The target is a DUF2442 domain-containing protein from Ignavibacteriota.

Target sequence: MNKIIKLVPFDDFQLYVEYSDGLNGKINFSKMLKRKEYKSLNNLEEFRKVRIDNKTKDIIWECGVTMCKNATRNMLILMNEVKSLKLPINL

Starting nanobody, numbered sequentially along the chain: QVQLQESGGGLVQPGGSLRLSCAASGLTSSILSMGWFRQAPGKEREFVAMIDLSSGRADYADSVKGRFTISRDNGKNTVYLQMDSLKPEDTAVYYCAAADGYYSDPSDPRNIDSWGQGTQVTVSS

Predicted starting complex, target first:
């Protein structure tokens, strides 16, 4: 199973994610931060307190928000497929 | 660029204590974590400890858990390694390390973006 090996949080609420097979990209959290589940990350100090959980290998923030490593991967794969097909999709 | 400067190394008897310091300068805004690796003669550089500069969360090598404590100052540009109950096998050059990303394996030296020059720690009677 491919695992997250690197995270980099940015001041514009983007998160760079890289997987062990080289798949990588930036996820824009700006729209997700409007949802109740993610609202506590609408603070750059909290957004920067991100890590790869040692046990689950999911993305976890100190405030308790988590994102599944497999869901994040599928999102990146879809984004890359949309780009390769040159389709304008608002994700 | 980022420059890392270690201090606090020296000679100590078994059971003694030392405190290492590492100050970061230059383009430090990109640094997300800082820590320590060590290298004994004839051995590979090995992980000792790492601290997340934002959260303060620390990770330790099993060989030093309970004896070493990593900490950071309020400015987040200086980290410390308090080394207690020192043993002869702790003898090594200790290198400060800084990373510009959060890695799944902080113990892998290939994931380190900046290194200090090293400070010698010698534990001998």
């Amino acid at each position: 199973m491919n695992k997250i090996i690197k995270l980099v949080p940015f001041d514009d609420f983007q998160l760079y994610v890289e997987y062990s097979d080289g798949l990588n990209g930036k996820i824009n959290f700006s729209k997700m931060l409007k949802r109740k589940e993610y609202k506590s990350l609408n603070n750059l100090e909290e957004f920067r307190k991100v890590r790869i959980d040692n046990k689950t290998k999911d993305i976890i923030w100190e405030c308790g928000v988590t994102m599944c490593k497999n869901a994040t991967r599928n999102m990146l794969i879809l984004m890359n497929e949309v780009k390769s097909l040159k389709l304008p999709i608002n994700l | 660029q980022v420059q890392l400067q270690e201090s606090g190394g020296g000679l100590v008897q078994p059971g003694g204590s030392l405190r290492l310091s590492c100050a970061a300068s230059g383009l430090t805004s990109s640094i997300l974590s800082m820590g320590w690796f060590r290298q004994a003669p004839g051995k590979e550089r090995e992980f000792v400890a790492m601290i997340d500069l934002s959260s303060g969360r620390a990770d330790y090598a099993d060989s030093v858990k309970g004896r070493f404590t990593i900490s950071r100052d309020n400015g987040k540009n200086t980290v410390y390694l308090q080394m207690d109950s020192l043993k002869p096998e702790d003898t090594a050059v200790y290198y400060c390390a800084a990373a510009d990303g959060y890695y799944s394996d902080p113990s892998d030296p290939r994931n380190i973006d900046s290194w200090g020059q090293g400070t010698q720690v010698t534990v001998s009677s």

All structures here are computed rather than measured, so every effect on binding is a prediction.

## Variant 1: D100T

What does D100T do in the binder's CDR3?

Prediction: The variant ranks far worse than the starting design, which remains the incumbent, or best so far. Asp100 only grazes target Val8, yet with threonine the binder cannot be placed reliably. That faint contact does not explain the drop.

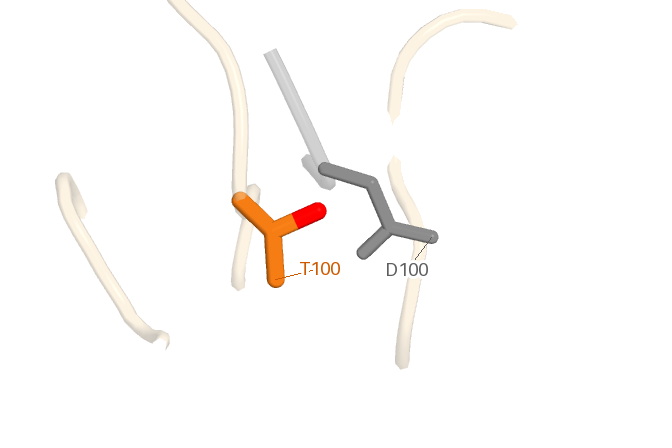
Close-up of D100T, with the old side chain gray and the new one orange; target residues, blue in close-ups, are too distant to appear here. Only one of the repeated predictions is pictured each time, with dashes for its possible hydrogen bonds; the text counts only contacts that most of the models share.

## Variant 2: L32V

How does L32V, a shorter side chain in CDR1, fare?

Prediction: It ranks lower. Leu32 rests against target Val8, whereas valine only brushes target Pro9 and Arg48, suggesting poorer hydrophobic packing. New backbone hydrogen bonds, from binder Ser29 to target Arg48 and binder Asp100 to target Lys6, do not compensate.

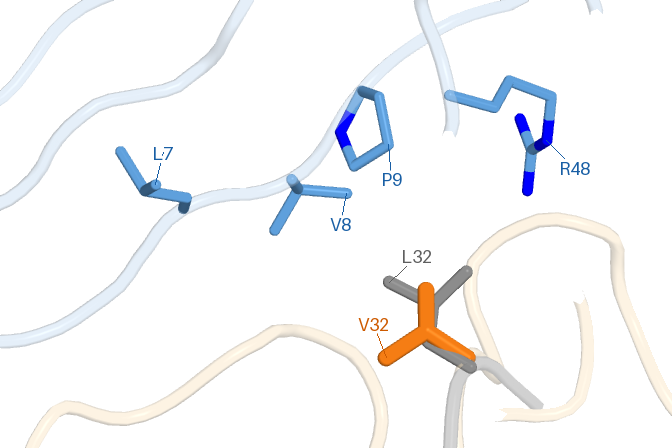
L32V beside target Leu7, Val8, Pro9 and Arg48.

## Variant 3: S33E/G101A/S104D

What follows from S33E/G101A/S104D, spanning CDR1 and CDR3?

Prediction: Predicted affinity increases, and this becomes the incumbent. Ala101 packs against target Lys6, which glycine hardly reached. Asp104 keeps serine's backbone hydrogen bond and packing with target Ile5, while binder position 33 still has no lasting contact. Binder Tyr103 loses its hydrogen bond to target Lys6. The added methyl at 101 may help, but no swap is tested alone.

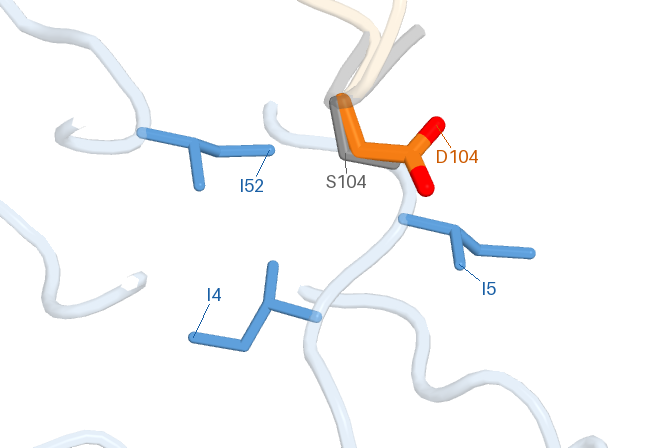
S104D with target Ile4, Ile5 and Ile52.

## Variant 4: S54W/S55D

What happens when S54W/S55D replaces adjacent serines in CDR2?

Prediction: The pair is predicted to impair binding. Both serines touch the target only lightly, whereas Trp54 lies against target Arg48 and Asp55 against target Lys49. Asp55 also brings negative charge near target Glu62, and repulsion may outweigh the added packing.

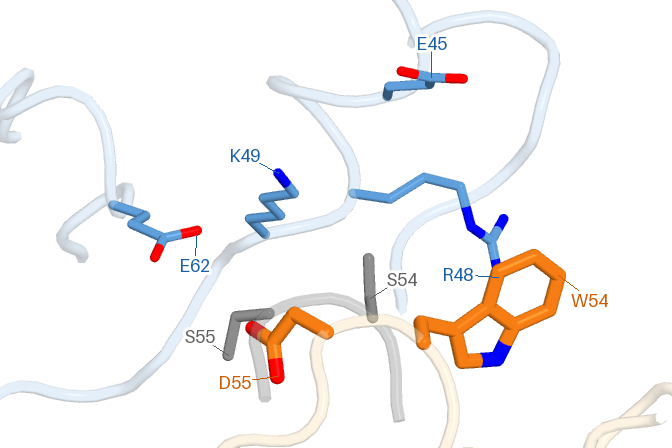
S54W/S55D among target Glu45, Arg48, Lys49 and Glu62.

## Variant 5: A101W

How does CDR3 respond to A101W?

Prediction: Predicted affinity decreases sharply. Ala101 sits against target Lys6, but the tryptophan variant has no dependable modelled pose. Its bulky ring probably cannot fit where a methyl group does.

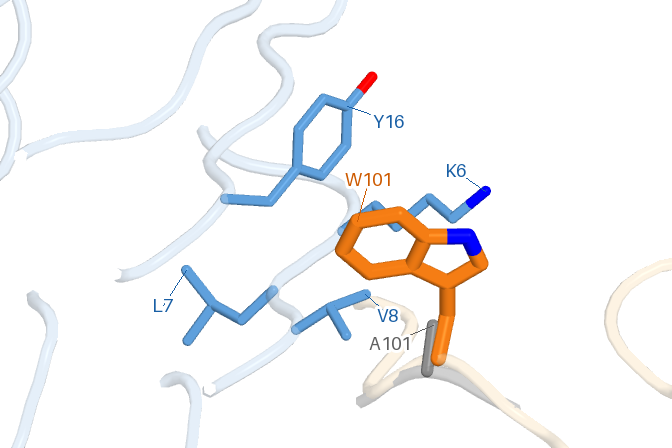
The A101W variant laid onto the earlier design's pose, with target Lys6, Leu7, Val8 and Tyr16.

## Variant 6: L32I

Does L32I, a swap between isomers in CDR1, make a difference?

Prediction: The variant ranks worse. In the incumbent, Leu32 lightly touches target Leu7, Pro9 and Arg48, and isoleucine is similarly loose against target Val8 and Pro9. Branching nearer the backbone may fit less well, though these faint contacts settle little.

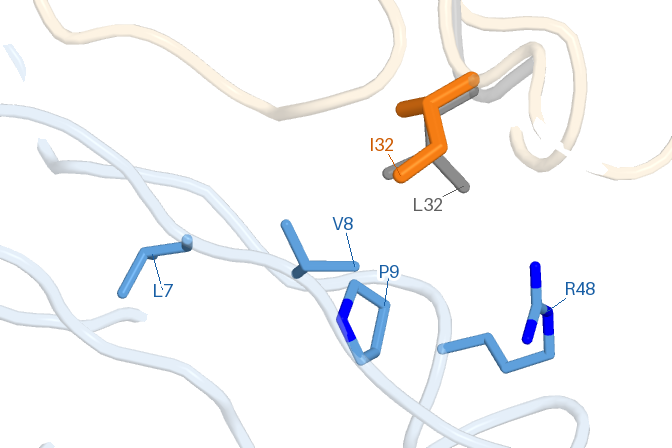
L32I near target Leu7, Val8, Pro9 and Arg48.

## Variant 7: A101V

What is the effect of A101V in CDR3?

Prediction: It ranks far lower. Alanine's fit against target Lys6 gives way to a complex that cannot be modelled with confidence. Since valine and tryptophan both have this effect, the position appears to have room only for very small residues.

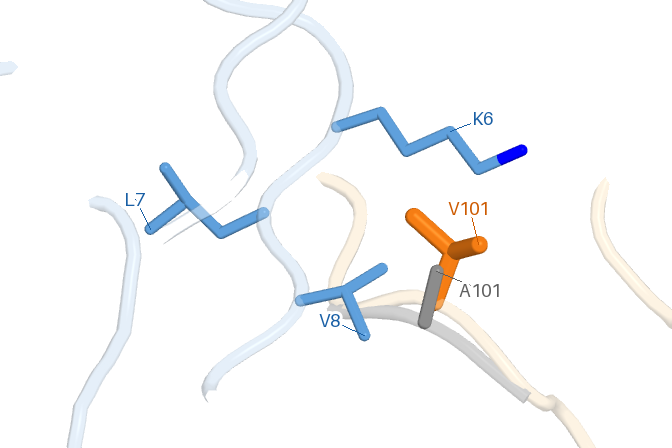
The A101V variant superimposed on the earlier design's pose, with target Lys6, Leu7 and Val8.

## Variant 8: R57E/A101G

What if R57E/A101G reverses a CDR2 charge and restores the CDR3 glycine?

Prediction: Predicted affinity decreases. Arg57 lies against target Arg51 despite their shared positive charge; Glu57 loses that packing and meets another like charge, target Glu62. Gly101 loosens the contact with target Lys6, although that lysine gains a salt bridge to binder Asp100 and a hydrogen bond to binder Tyr103. Either swap could be responsible.

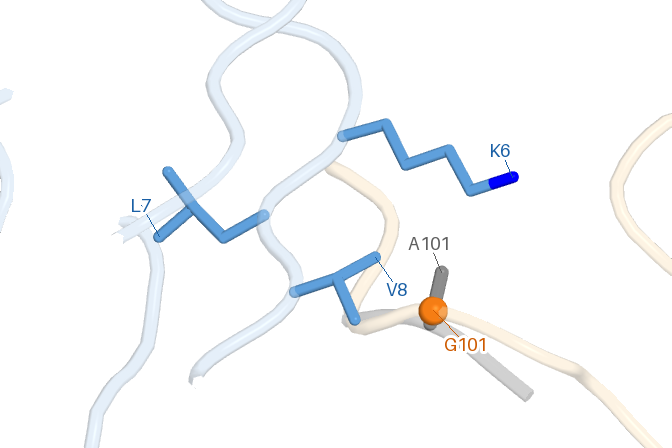
A101G alongside target Lys6, Leu7 and Val8.

## Variant 9: L32F/D100S/Y102F

Where does L32F/D100S/Y102F, in CDR1 and CDR3, place the design?

Prediction: It ranks far worse. Phe32 packs more fully than leucine, against target Val8, Pro9 and Arg48, and Ser100 grazes Val8 as aspartate did. Phe102 keeps the backbone hydrogen bond with target Leu7 and the ring contacts with target Pro9 and Val50. Lacking tyrosine's hydroxyl, however, it loses the hydrogen bond to the backbone of target Arg48. That loss is a plausible cause, though the other swaps may contribute.

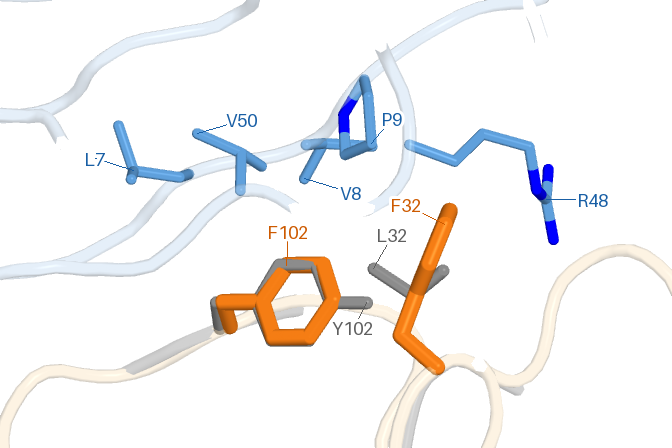
L32F/Y102F with target Leu7, Val8, Pro9, Arg48 and Val50.

## Variant 10: D52S

What comes of removing a CDR2 charge with D52S?

Prediction: The swap is predicted to improve binding and joins the incumbent. Asp52 skims target Val50, while Ser52 has no steady contact. Nearby, binder Ser54 now packs against target Arg48 and hydrogen-bonds to its backbone. The benefit seems indirect, with a smaller, neutral residue perhaps letting the loop settle closer.

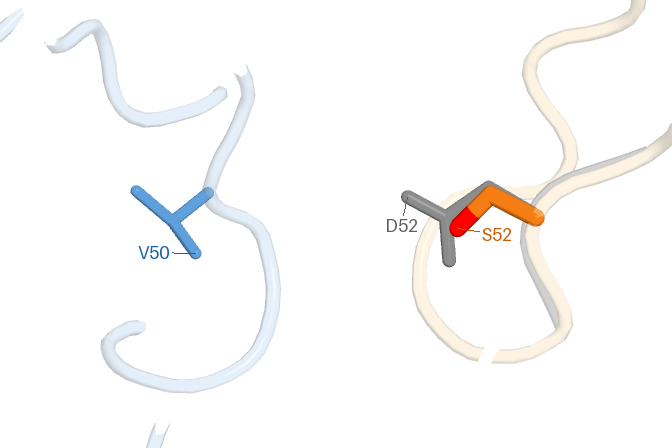
D52S next to target Val50.

## Variant 11: Y102K

How does Y102K, exchanging a CDR3 ring for a flexible, charged chain, compare?

Prediction: Predicted affinity decreases greatly. Lys102 retains the backbone hydrogen bond with target Leu7 and leans on that residue. It gives up tyrosine's packing with target Pro9 and Val50 and the bond to the backbone of target Arg48. Binder Ser55 gains contact with target Glu62, but apparently neither this nor backbone pairing can replace the tyrosine side chain.

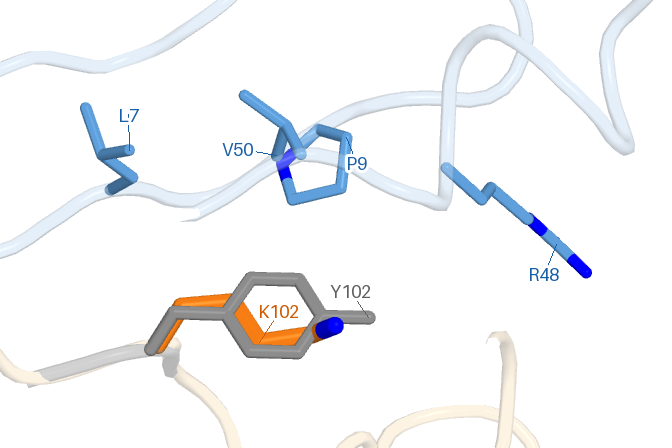
Y102K amid target Leu7, Pro9, Arg48 and Val50.

## Variant 12: S29W/S54A

What results from S29W/S54A, in CDR1 and CDR2?

Prediction: The variant ranks much lower, and the binder shifts on the target. Neither serine nor tryptophan at binder position 29 makes a lasting contact. Ala54 loses serine's hydrogen bond to the backbone of target Arg48 and its packing with target Arg48 and Lys49. The missing hydroxyl may unmoor CDR2, although an effect of Trp29 cannot be excluded.

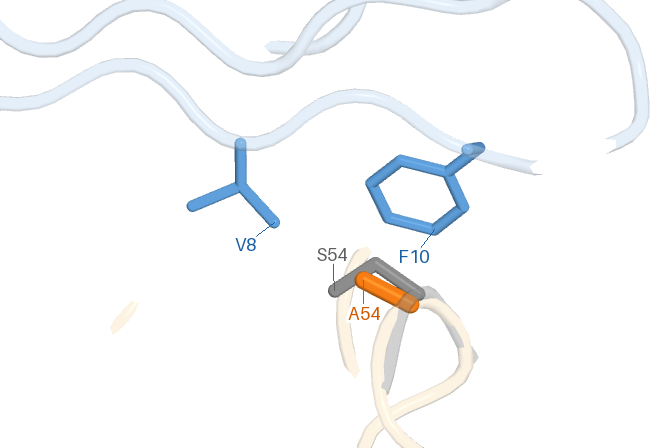
S54A, with the old binder laid onto the new pose, near target Val8 and Phe10.

## Variant 13: S54E/D100T

How does the design fare with S54E/D100T, in CDR2 and CDR3?

Prediction: It ranks higher and becomes the incumbent. Glu54 still packs against target Arg48, trading serine's hydrogen bond for a salt bridge with the positive side chain. Binder Ser55 and Arg57 gain packing with target Glu62. Thr100, like aspartate, hardly reaches target Val8. The contacts point toward Glu54, but the swaps arrive together. D100T alone ranked far worse in the starting design, so its effect seems to depend on context.

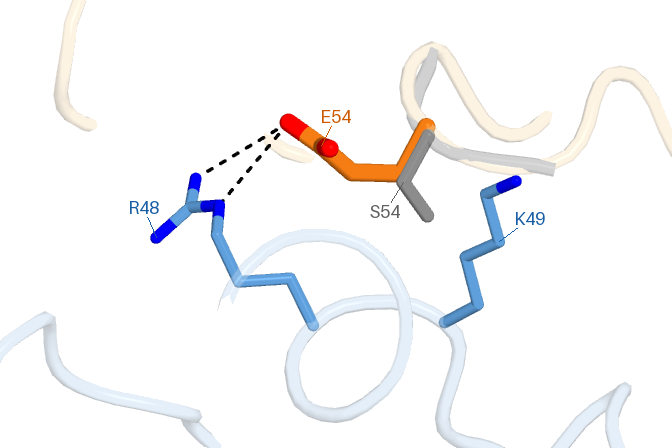
S54E beside target Arg48 and Lys49.

## Variant 14: L32V/Y103F

What does trimming CDR1 and CDR3 side chains with L32V/Y103F do?

Prediction: It is predicted to impair binding severely. Leu32 now rests on target Pro9, whereas valine merely brushes target Arg48. Phe103 preserves tyrosine's packing with target Lys6, while binder Arg57 loses its packing with target Glu62. The earlier L32V result makes valine a suspect without clearing Phe103.

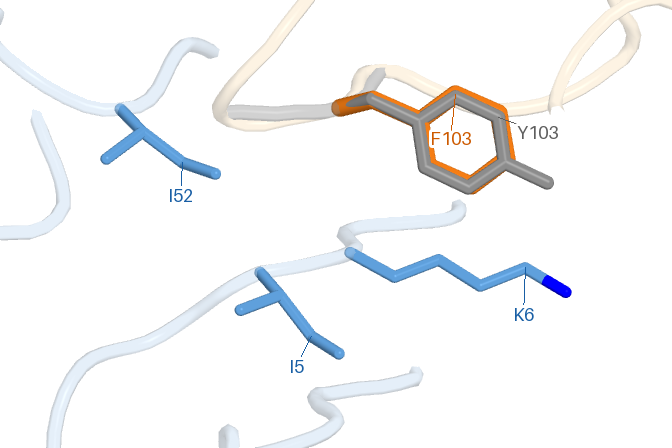
Y103F with target Ile5, Lys6 and Ile52.

## Variant 15: T100F/D104L

What if T100F/D104L makes CDR3 more hydrophobic?

Prediction: The variant ranks about the same, and the incumbent stays. Phe100 touches target Val8 as lightly as threonine does. Leu104 keeps the backbone hydrogen bond and packing with target Ile5, and exchanges Asp104's salt bridge to target Lys3 for contact with target Ile52. The gain and loss may cancel.

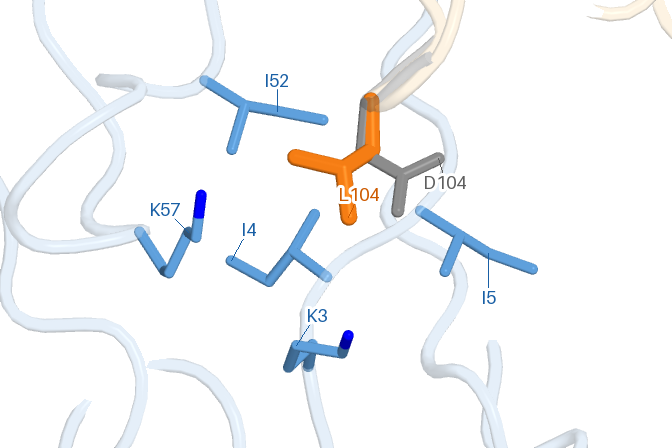
D104L among target Lys3, Ile4, Ile5, Ile52 and Lys57.

## Variant 16: R57G/Y103R

What happens when R57G/Y103R removes an arginine from CDR2 and adds one to CDR3?

Prediction: The design ranks worse. Gly57 loses arginine's packing with target Arg51 and Glu62 and its salt bridge to Glu62, and binder Ser55 also stops packing there. Arg103 lies along target Lys6 as tyrosine did, but puts positive charges side by side. Both swaps plausibly carry a cost.

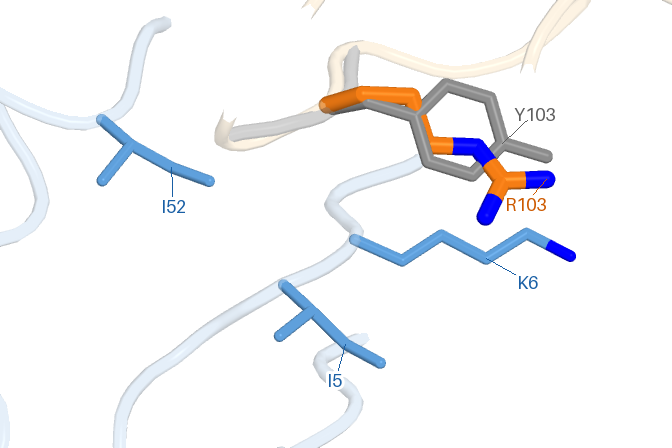
Y103R near target Ile5, Lys6 and Ile52.

## Variant 17: T100V

Does T100V, replacing a CDR3 hydroxyl with a methyl, matter?

Prediction: Predicted affinity is essentially unchanged, and the swap is not kept. Both residues only graze target Val8. Binder Arg57 loses its packing with target Glu62, and binder Asp104 its salt bridge to target Lys3, suggesting that neither contact is decisive.

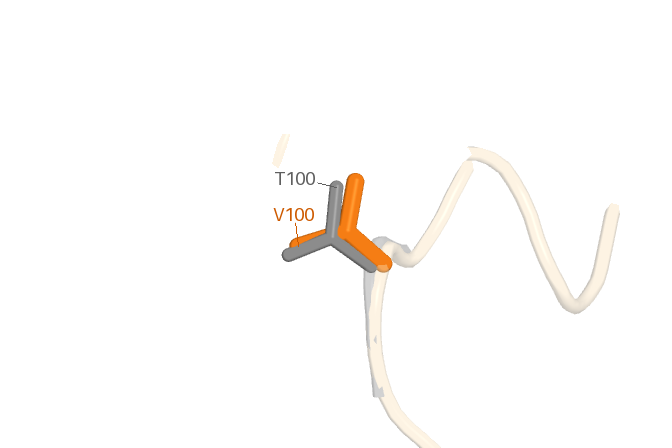
T100V, with no target residue near enough to be drawn.

## Variant 18: E54S/A58T/D113A

How does E54S/A58T/D113A, across CDR2 and CDR3, compare?

Prediction: It ranks far lower. Ser54 keeps the packing with target Arg48 but replaces the salt bridge with a hydrogen bond to its backbone. Target Glu62 loses its packing with binder Ser55 and Arg57 and its salt bridge to the latter. A looser CDR2 may explain the drop. Binder positions 58 and 113 have no steady contact before or after, but could act indirectly.

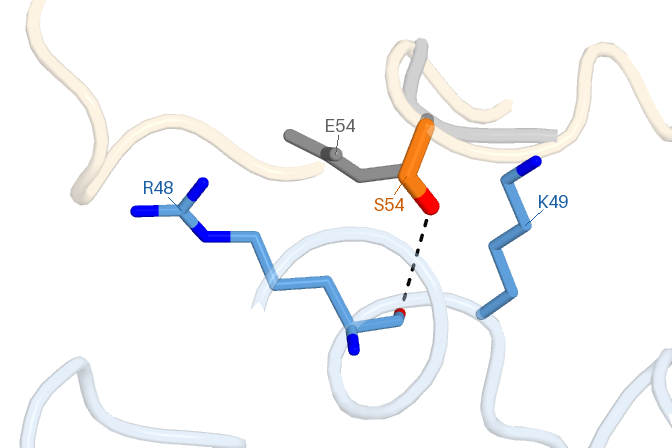
E54S alongside target Arg48 and Lys49.

## What the predictions favor

Variant 13 is the best overall, carrying S33E/D52S/S54E/D100T/G101A/S104D and ranking far better than the start.

Final sequence: QVQLQESGGGLVQPGGSLRLSCAASGLTSSILEMGWFRQAPGKEREFVAMISLESGRADYADSVKGRFTISRDNGKNTVYLQMDSLKPEDTAVYYCAAATAYYDDPSDPRNIDSWGQGTQVTVSS

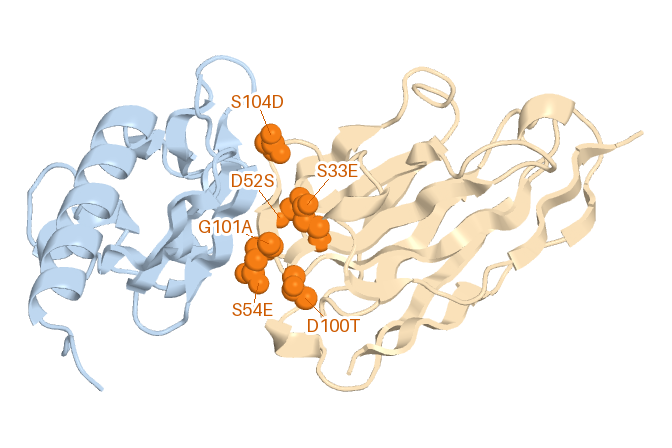
The final complex, with the target pale blue, the binder pale orange and side chains that differ from the start as orange spheres.

The predictions favor a CDR3 that pairs its backbone with the target strand at Ile5 and Leu7, through binder positions 104 and 102. Tyrosine suits 102, offering a ring for target Pro9 and Val50 and a hydroxyl for the backbone of target Arg48. Against target Lys6, the preferred binder residues are a small Ala101 and an aromatic Tyr103. Position 104 accepts aspartate or leucine, and position 100 appears tolerant in the final background.

In CDR2, the favored arrangement is a small, neutral Ser52 with complementary charges nearby: Glu54 for target Arg48 and Arg57 for target Glu62. In CDR1, Leu32 ranks above valine and isoleucine.

The predictions argue against bulk at binder position 101 and against replacing Tyr102. More tentatively, because those swaps came in combinations, they disfavor alanine at 54, acidic residues at 55 or 57 near target Glu62, and a positive charge at 103 beside target Lys6.